The target is a limonene-1,2-epoxide hydrolase family protein from Nevskia.

Target sequence: MTAQQTVEAFIANWPKADRFYPCVREYFTADCLYENIGVSKTTGPEEAIAWFTMMSTQLPFVSIDVDMLAIAAVGDTVLTERIDYLKDKDGNTLLTIPLMGIFKLRDGKICEWRDYFDTTPFKG

Starting nanobody, numbered sequentially along the chain: DVQLQESGGGLVQAGGSLRLSCAASGSLDNYFTVGWWRQAPGKEREFVARIIFGTSIELADSVKGRFTISIDSAENTLALQMNRLKPEDTAVYYCFARFLDKYWGQGTQVTVSS

Structure prediction before any mutation:
């Protein structure tokens, strides 16, 4: 699979509540750096899942729908423009996040994922 | 849900100092913003000081040089050291934590007499 196809397949899991945490384990390298810029950094799949679990206690989302506005690859780097919709168990949108995300791949797995979004609303 | 409980308020003369503390039921490191807001009688709640996830400290202009905000990770508490207090600092002080949802303490009264 190309780098772009791998990222598309990873994100295709997010709308499925029973696939969201398992796909993190399947697609991440053991040392994968996951960063929400100015917000959080985690290393490896278990730290990322712990962060998603903590987030779910604040906002009870179980899945993420994605509107992929643009996607491009430069070698093993994949650039995405997305709108992420965090959904509850009943399918209601709890939060809508426009963002730019960068993924880097190594040996067919994600070794780096950085999401850039407006953090001003979270200051106060 | 995190629960926030303030302590350390009271009556102090102008020029004096107080240290406010906020105990949290969950790790403060999990929140994008932790900080202090205050509300004087008849006024809207206003920003005093905050720590933005990781490294950034911001203070309202009216308290710069007088107030210091800190987190004690071992005790999981947020502190506000208030020096050279003025009557204008009289307010209820609220501990605040936010990532996706906002969480407020019940508030602690600070009264600065002239």
């Amino acid at each position: 699979m190309t780098a772009q196809q791998t990222v598309e397949a990873f994100i295709a899991n997010w709308p499925k509540a029973d696939r969201f945490y398992p796909c993190v384990r399947e697609y991440f390298t053991a040392d994968c750096l996951y960063e929400n810029i100015g917000v959080s950094k985690t290393t490896g799949p278990e730290e990322a899942i712990a962060w998603f679990t903590m987030m779910s206690t604040q906002l009870p989302f179980v899945s993420i729908d994605v509107d992929m506005l643009a996607i491009a690859a430069v070698g093993d780097t994949v650039l995405t423009e997305r709108i992420d919709y965090l959904k509850d168990k009943d399918g209601n949108t709890l939060l809508t996040i426009p963002l730019m995300g960068i993924f880097k791949l190594r040996d067919g797995k994600i070794c780096e994922w950085r999401d850039y979004f407006d953090t001003t609303p979270f200051k106060g | 849900d995190v629960q926030l409980q303030e302590s350390g308020g009271g009556l102090v003369q102008a020029g004096g100092s107080l240290r406010l503390s906020c105990a949290a039921s969950g790790s403060l490191d999990n929140y994008f913003t932790v900080g202090w807001w205050r509300q004087a009688p008849g006024k809207e709640r206003e920003f005093v000081a905050r720590i933005i996830f990781g490294t950034s400290i911001e203070l309202a202009d009216s308290v710069k040089g007088r107030f210091t905000i800190s987190i004690d990770s071992a005790e999981n508490t947020l502190a506000l050291q208030m020096n050279r207090l003025k009557p204008e600092d009289t307010a209820v002080y609220y501990c605040f934590a936010r990532f996706l949802d906002k969480y407020w303490g019940q508030g602690t009264q600070v009264t600065v007499s002239s």

The structures here are computed rather than measured, so read every effect on binding as a prediction.

Quick sanity check on three binder mutations in CDR2, F to M at position 53, G to L at 54 and T to D at 55: gain, loss, or wash? A predicted gain. The starting design has no reliable placement on the target, but here M53 rests against the target's G38 and V39, while L54 and D55 make no consistent contact. Flexible methionine may suit that small nonpolar patch, though no single mutation can take the credit. This variant becomes the running best.

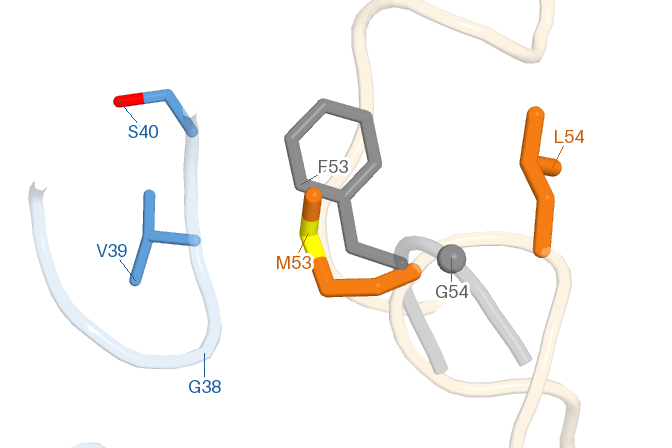
F to M at 53 and G to L at 54 near target G38, V39 and S40, with old side chains gray, new ones orange and target residues blue. Only one of the repeated predictions is pictured each time, with dashes for its possible hydrogen bonds; the discussion ignores those that don't recur across predictions.

How would binding shift if the binder took on N to V at position 30, in CDR1? It would probably not shift. Both residues touch the target's M54, but valine lacks the hydrogen bond N30 makes to target Q58 through a backbone atom. Binder F32 also loses target K123, and binder F99 loses V39 and W51, apparently at little net cost. The running best keeps N30.

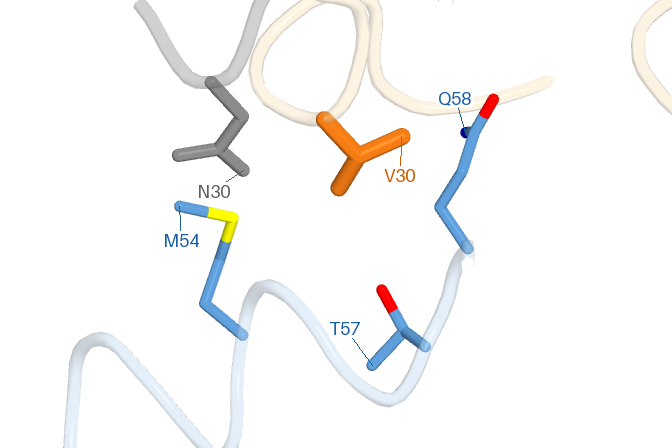
N to V at 30, with target M54, T57 and Q58.

Had the binder carried F to L at position 32, would it hold the target more firmly? No, less firmly, by prediction. F32, in CDR1, lies against the target's V39, T119, F122 and K123, and with leucine the complex has no dependable pose. Leucine is still hydrophobic, but probably cannot replace the broad, flat ring. F32 stays.

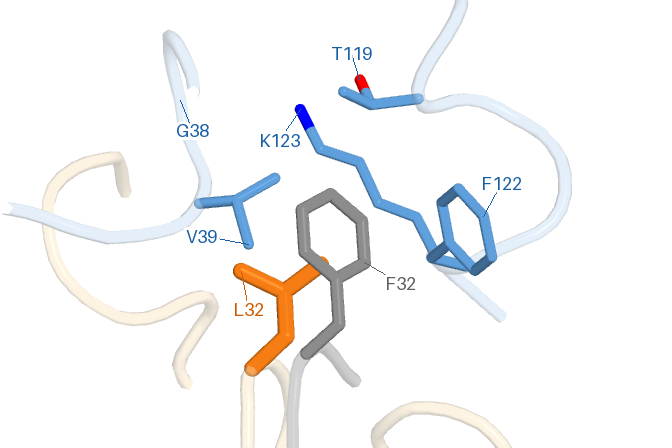
F to L at 32, with target V39, T119, F122 and K123.

Is Y to R at binder position 31 a gain, a loss, or a wash? A computed loss. This CDR1 tyrosine leans on the target's Q58, whereas the arginine variant cannot be placed reliably. A rigid ring may support the glutamine better than a flexible, charged chain does, and Y31 is retained.

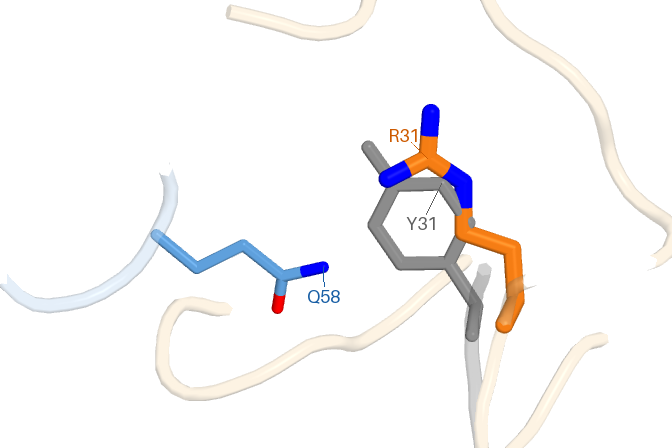
Y to R at 31, laid onto the earlier design's pose, with target Q58.

What would F to N at binder position 32 do to binding? It would likely weaken it. The ring's contacts with target V39, T119, F122 and K123 give way to an uncertain pose. Asparagine is small and polar, and since leucine also falls short, size and shape seem to matter as well as hydrophobicity. The mutation is dropped.

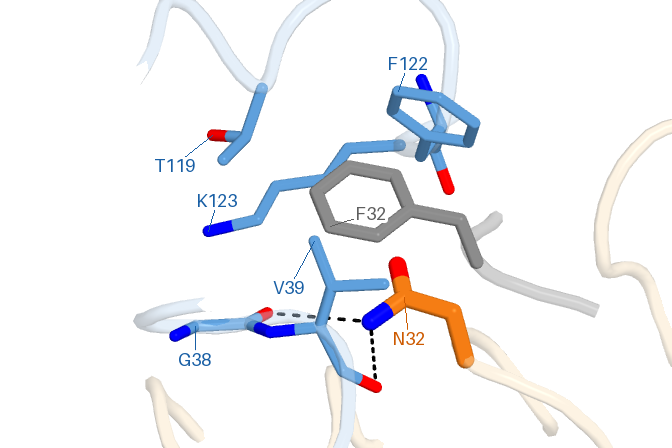
F to N at 32, with target V39, T119, F122 and K123.

With F to R at position 99, in CDR3, would the binder grip more firmly? No, the modeled grip is weaker. F99 sits among the target's V39, W51, M55 and Q58, and the arginine variant finds no convincing position. Putting a charge into such mostly nonpolar surroundings is probably costly, so F99 remains.

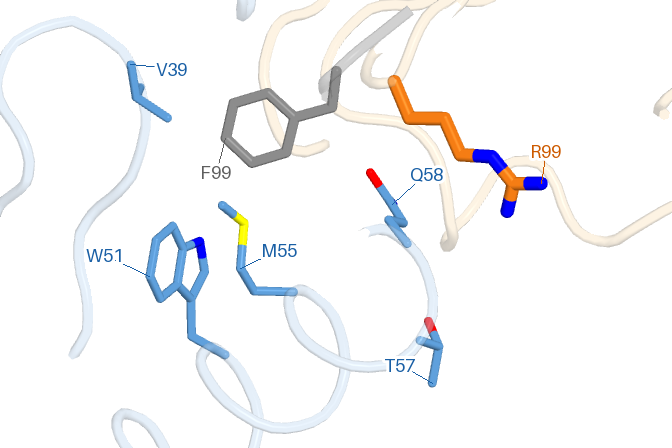
F to R at 99, with target V39, W51, M55 and Q58.

Quick check on I to L at binder position 52, in CDR2: gain, loss, or wash? A gain, in the model. Both residues lie against the target's K123. Elsewhere, binder L54 now reaches target G38, while binder L100 gives up a backbone hydrogen bond with target Q58. Moving the side chain's branch away from the backbone may let the loop settle differently, though the contacts offer no clear explanation. L52 joins the running best.

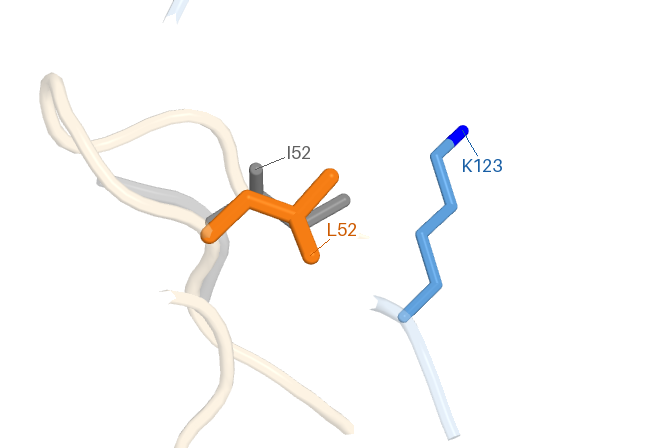
I to L at 52, with target K123.

How would binding shift if the binder, now carrying L52, took on N to V at position 30? It would probably strengthen greatly. N30 touches target M54 and hydrogen-bonds to Q58, while V30 loses that bond but nestles against M54, M55 and Q58. Binder M53 also gains target M55 and binder F99 gains L59, although F32 loses K123. A compact hydrophobic group plausibly suits this methionine-rich helix, but the same mutation is neutral alongside I52, so its benefit depends on the neighboring loop. V30 is carried forward.

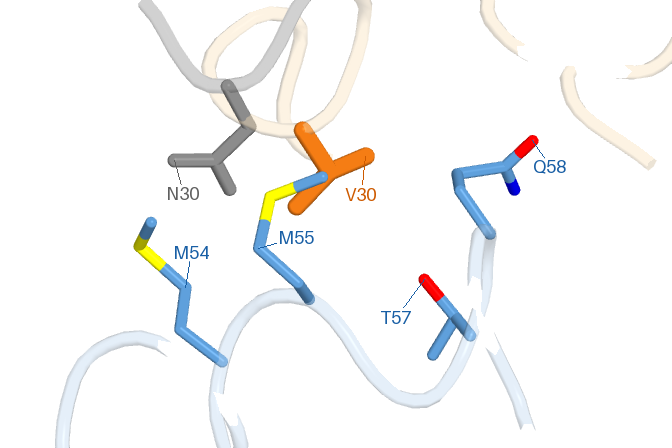
N to V at 30, with target M54, M55, T57 and Q58.

Had the binder carried F to Y at position 99, would it hold on more firmly? No, it is expected to hold less firmly. Either ring meets the target's M55, L59 and F122, so the contacts alone do not explain the drop. The added hydroxyl may be unwelcome among these oily side chains, in keeping with the arginine result. The running best keeps F99.

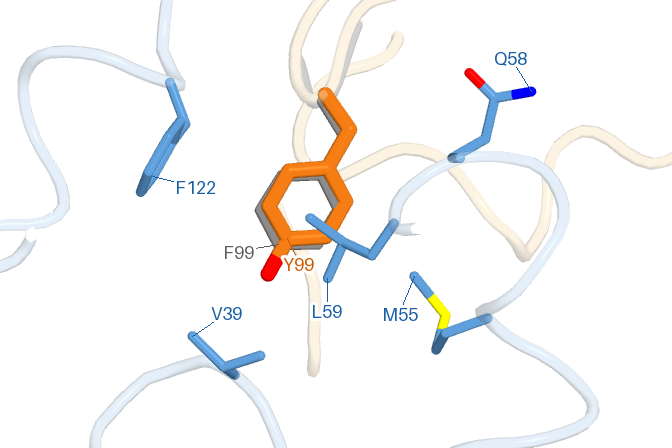
F to Y at 99, with target M55, L59 and F122.

Does L to G at binder position 54 come out as a gain, a loss, or a wash? A predicted loss. L54 covers the target's G38, V39 and S40, whereas glycine only grazes the first two, and binder V30 slips off target M55. Leucine probably supplies useful surface and restrains CDR2. Reverting it alone shows that it contributes to the running best, where it stays.

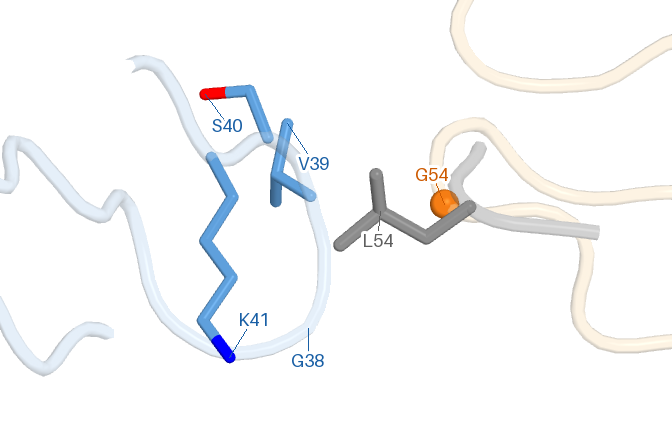
L to G at 54, with target G38, V39, S40 and K41.

How would binding respond to E to W at binder position 58, in CDR2? It would likely weaken sharply. E58 forms a salt bridge with the target's K123, and the tryptophan variant has no trustworthy pose. Losing the negative charge, adding bulk, or both could be responsible. E58 is kept.

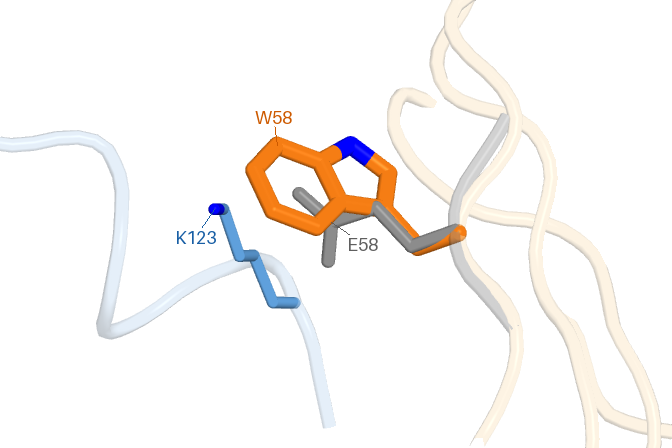
E to W at 58, laid onto the earlier design's pose, with target K123.

Would L to F at position 100, in CDR3, give the binder a firmer hold? No, a looser one is predicted. L100 touches the target's L59 and L95. Phenylalanine keeps both and adds M55, Q58 and F122, and binder F32 regains target K123. However, binder V30 and M53 lose target M55, and binder Y31 loses Q58. The larger ring seems to win its contacts by displacing its neighbors, and L100 remains.

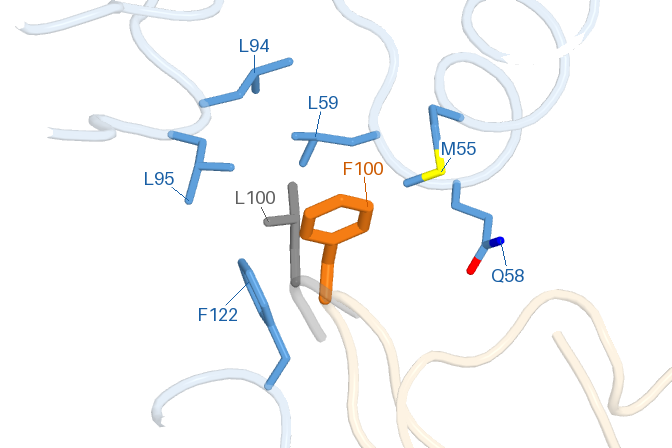
L to F at 100, with target M55, Q58, L59, L95 and F122.

Quick sanity check on F to P at binder position 32: gain, loss, or wash? A large computed loss. F32 spans the target's V39, T119 and F122, and proline leaves the pose unresolved. Like leucine and asparagine, it lacks the aromatic face, and it may also distort the CDR1 backbone. It is not adopted.

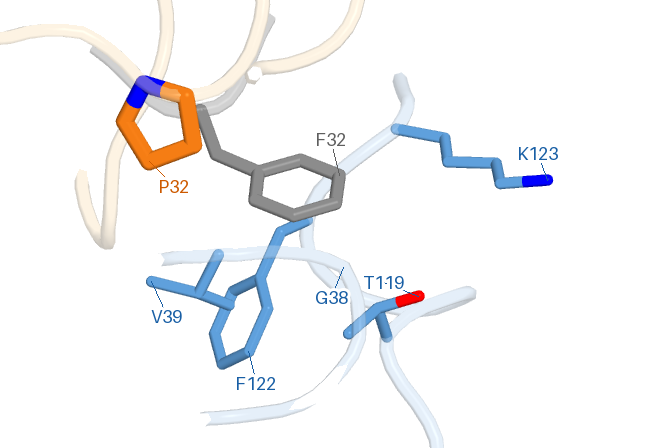
F to P at 32, laid onto the earlier design's pose, with target V39, T119 and F122.

How would binding shift if the binder took on F to I at position 32, L to Y at 54 and R to Y at 98? It would probably weaken a great deal. In the running best, F32 meets target V39, T119 and F122, and L54 covers G38 through S40. R98, in CDR3, hydrogen-bonds to the backbone of target P121 and G124 and lies against F122 and G124. The variant has no reliable pose. Losing F32 could be enough, given the other substitutions there, but the effects cannot be separated. None is carried forward.

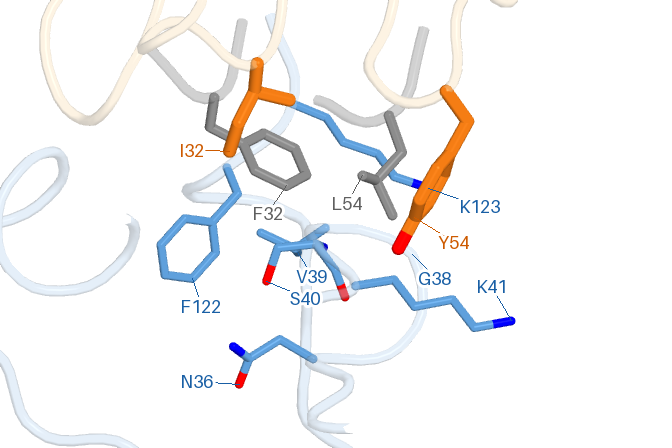
L to Y at 54 and F to I at 32, with target G38, V39, S40, F122 and K123.

Had the binder carried L to M at position 100, would it hold the target more firmly? No, far less firmly, according to the model. Methionine keeps the target's L59 but misses L95, and binder F99 loses L59. Taken with the phenylalanine result, this suggests that leucine's branched shape matters beyond its hydrophobicity. L100 stays.

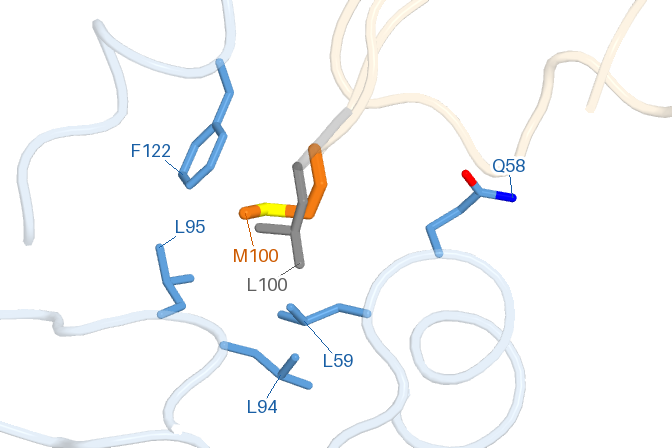
L to M at 100, with target L59, L94 and L95.

Is D to Y at binder position 29, in CDR1, a gain, a loss, or a wash? A large predicted loss. D29 has no consistent contact with the target, yet the tyrosine variant cannot be placed with confidence. Contacts do not explain this, though aspartate might help shape the loop that presents V30, Y31 and F32. D29 is retained.

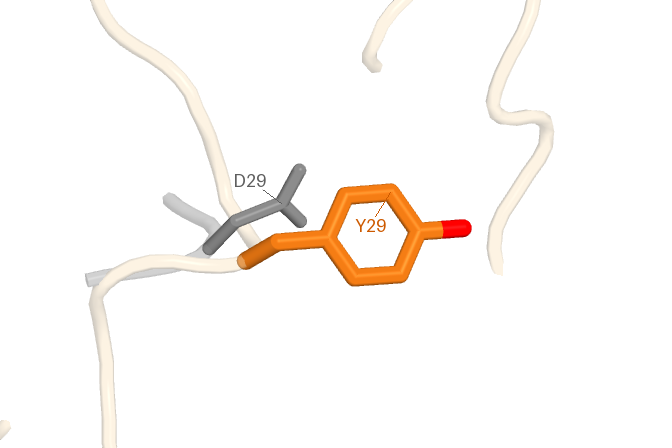
D to Y at 29, with no target residue close enough to draw.

What would happen to binding with V to M at binder position 30, R to N at 50 and R to L at 98? It would likely weaken severely. V30 sits on the target's M54, M55 and Q58. R50, in CDR2, rests against target K123 and hydrogen-bonds to its backbone despite their like charges, while R98 bonds to the backbone of P121 and G124. The variant has no dependable pose. Removing both arginines may release the target's C-terminal end, but blame cannot be assigned to any one mutation. The running best is unchanged.

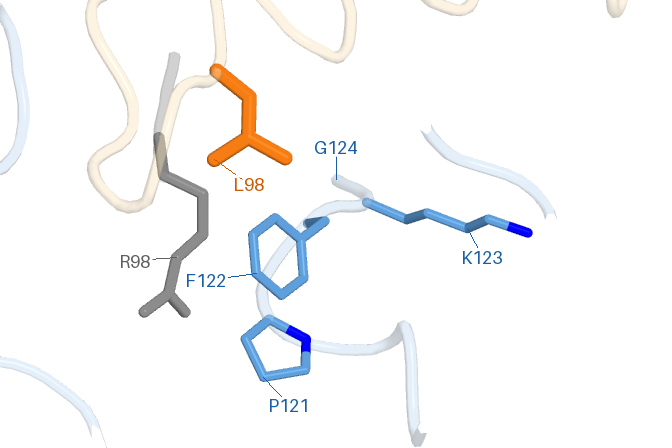
R to L at 98, with target P121, F122, K123 and G124.

The best design overall carries N to V at position 30, I to L at 52, F to M at 53, G to L at 54 and T to D at 55. Its modeled interface is confident, and it is predicted to bind far better than the start.

Final sequence: DVQLQESGGGLVQAGGSLRLSCAASGSLDVYFTVGWWRQAPGKEREFVARILMLDSIELADSVKGRFTISIDSAENTLALQMNRLKPEDTAVYYCFARFLDKYWGQGTQVTVSS

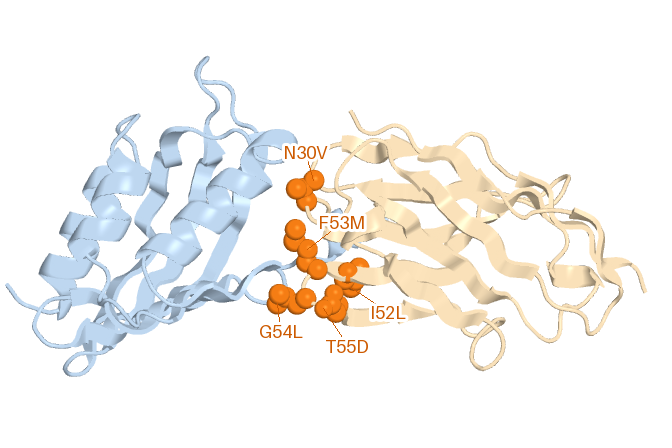
The final complex, with the target pale blue, the binder pale orange and side chains that differ from the start as orange spheres.

So what does this target want from a binder? The predictions favor closely fitted hydrophobic side chains over its nonpolar patches. That means phenylalanine at binder position 32 against target V39, T119 and F122, phenylalanine at 99 against M55, L59 and F122, and leucine at 100 against L59 and L95. On the target's helix, they favor a compact valine at binder position 30, provided 52 is leucine, and tyrosine at 31 against Q58. Binder L54 covers target G38 through S40, with M53 alongside on V39 and M55.

At the target's C-terminal end, the favored design sets an acidic E58 against target K123 and offers backbone hydrogen bonds from binder T33, R50 and R98, although those three are not tested individually. The predictions argue against giving up the ring at binder position 32, adding charge or polarity at 99, swapping leucine for phenylalanine or methionine at 100, and putting bulky aromatics in place of D29 or E58.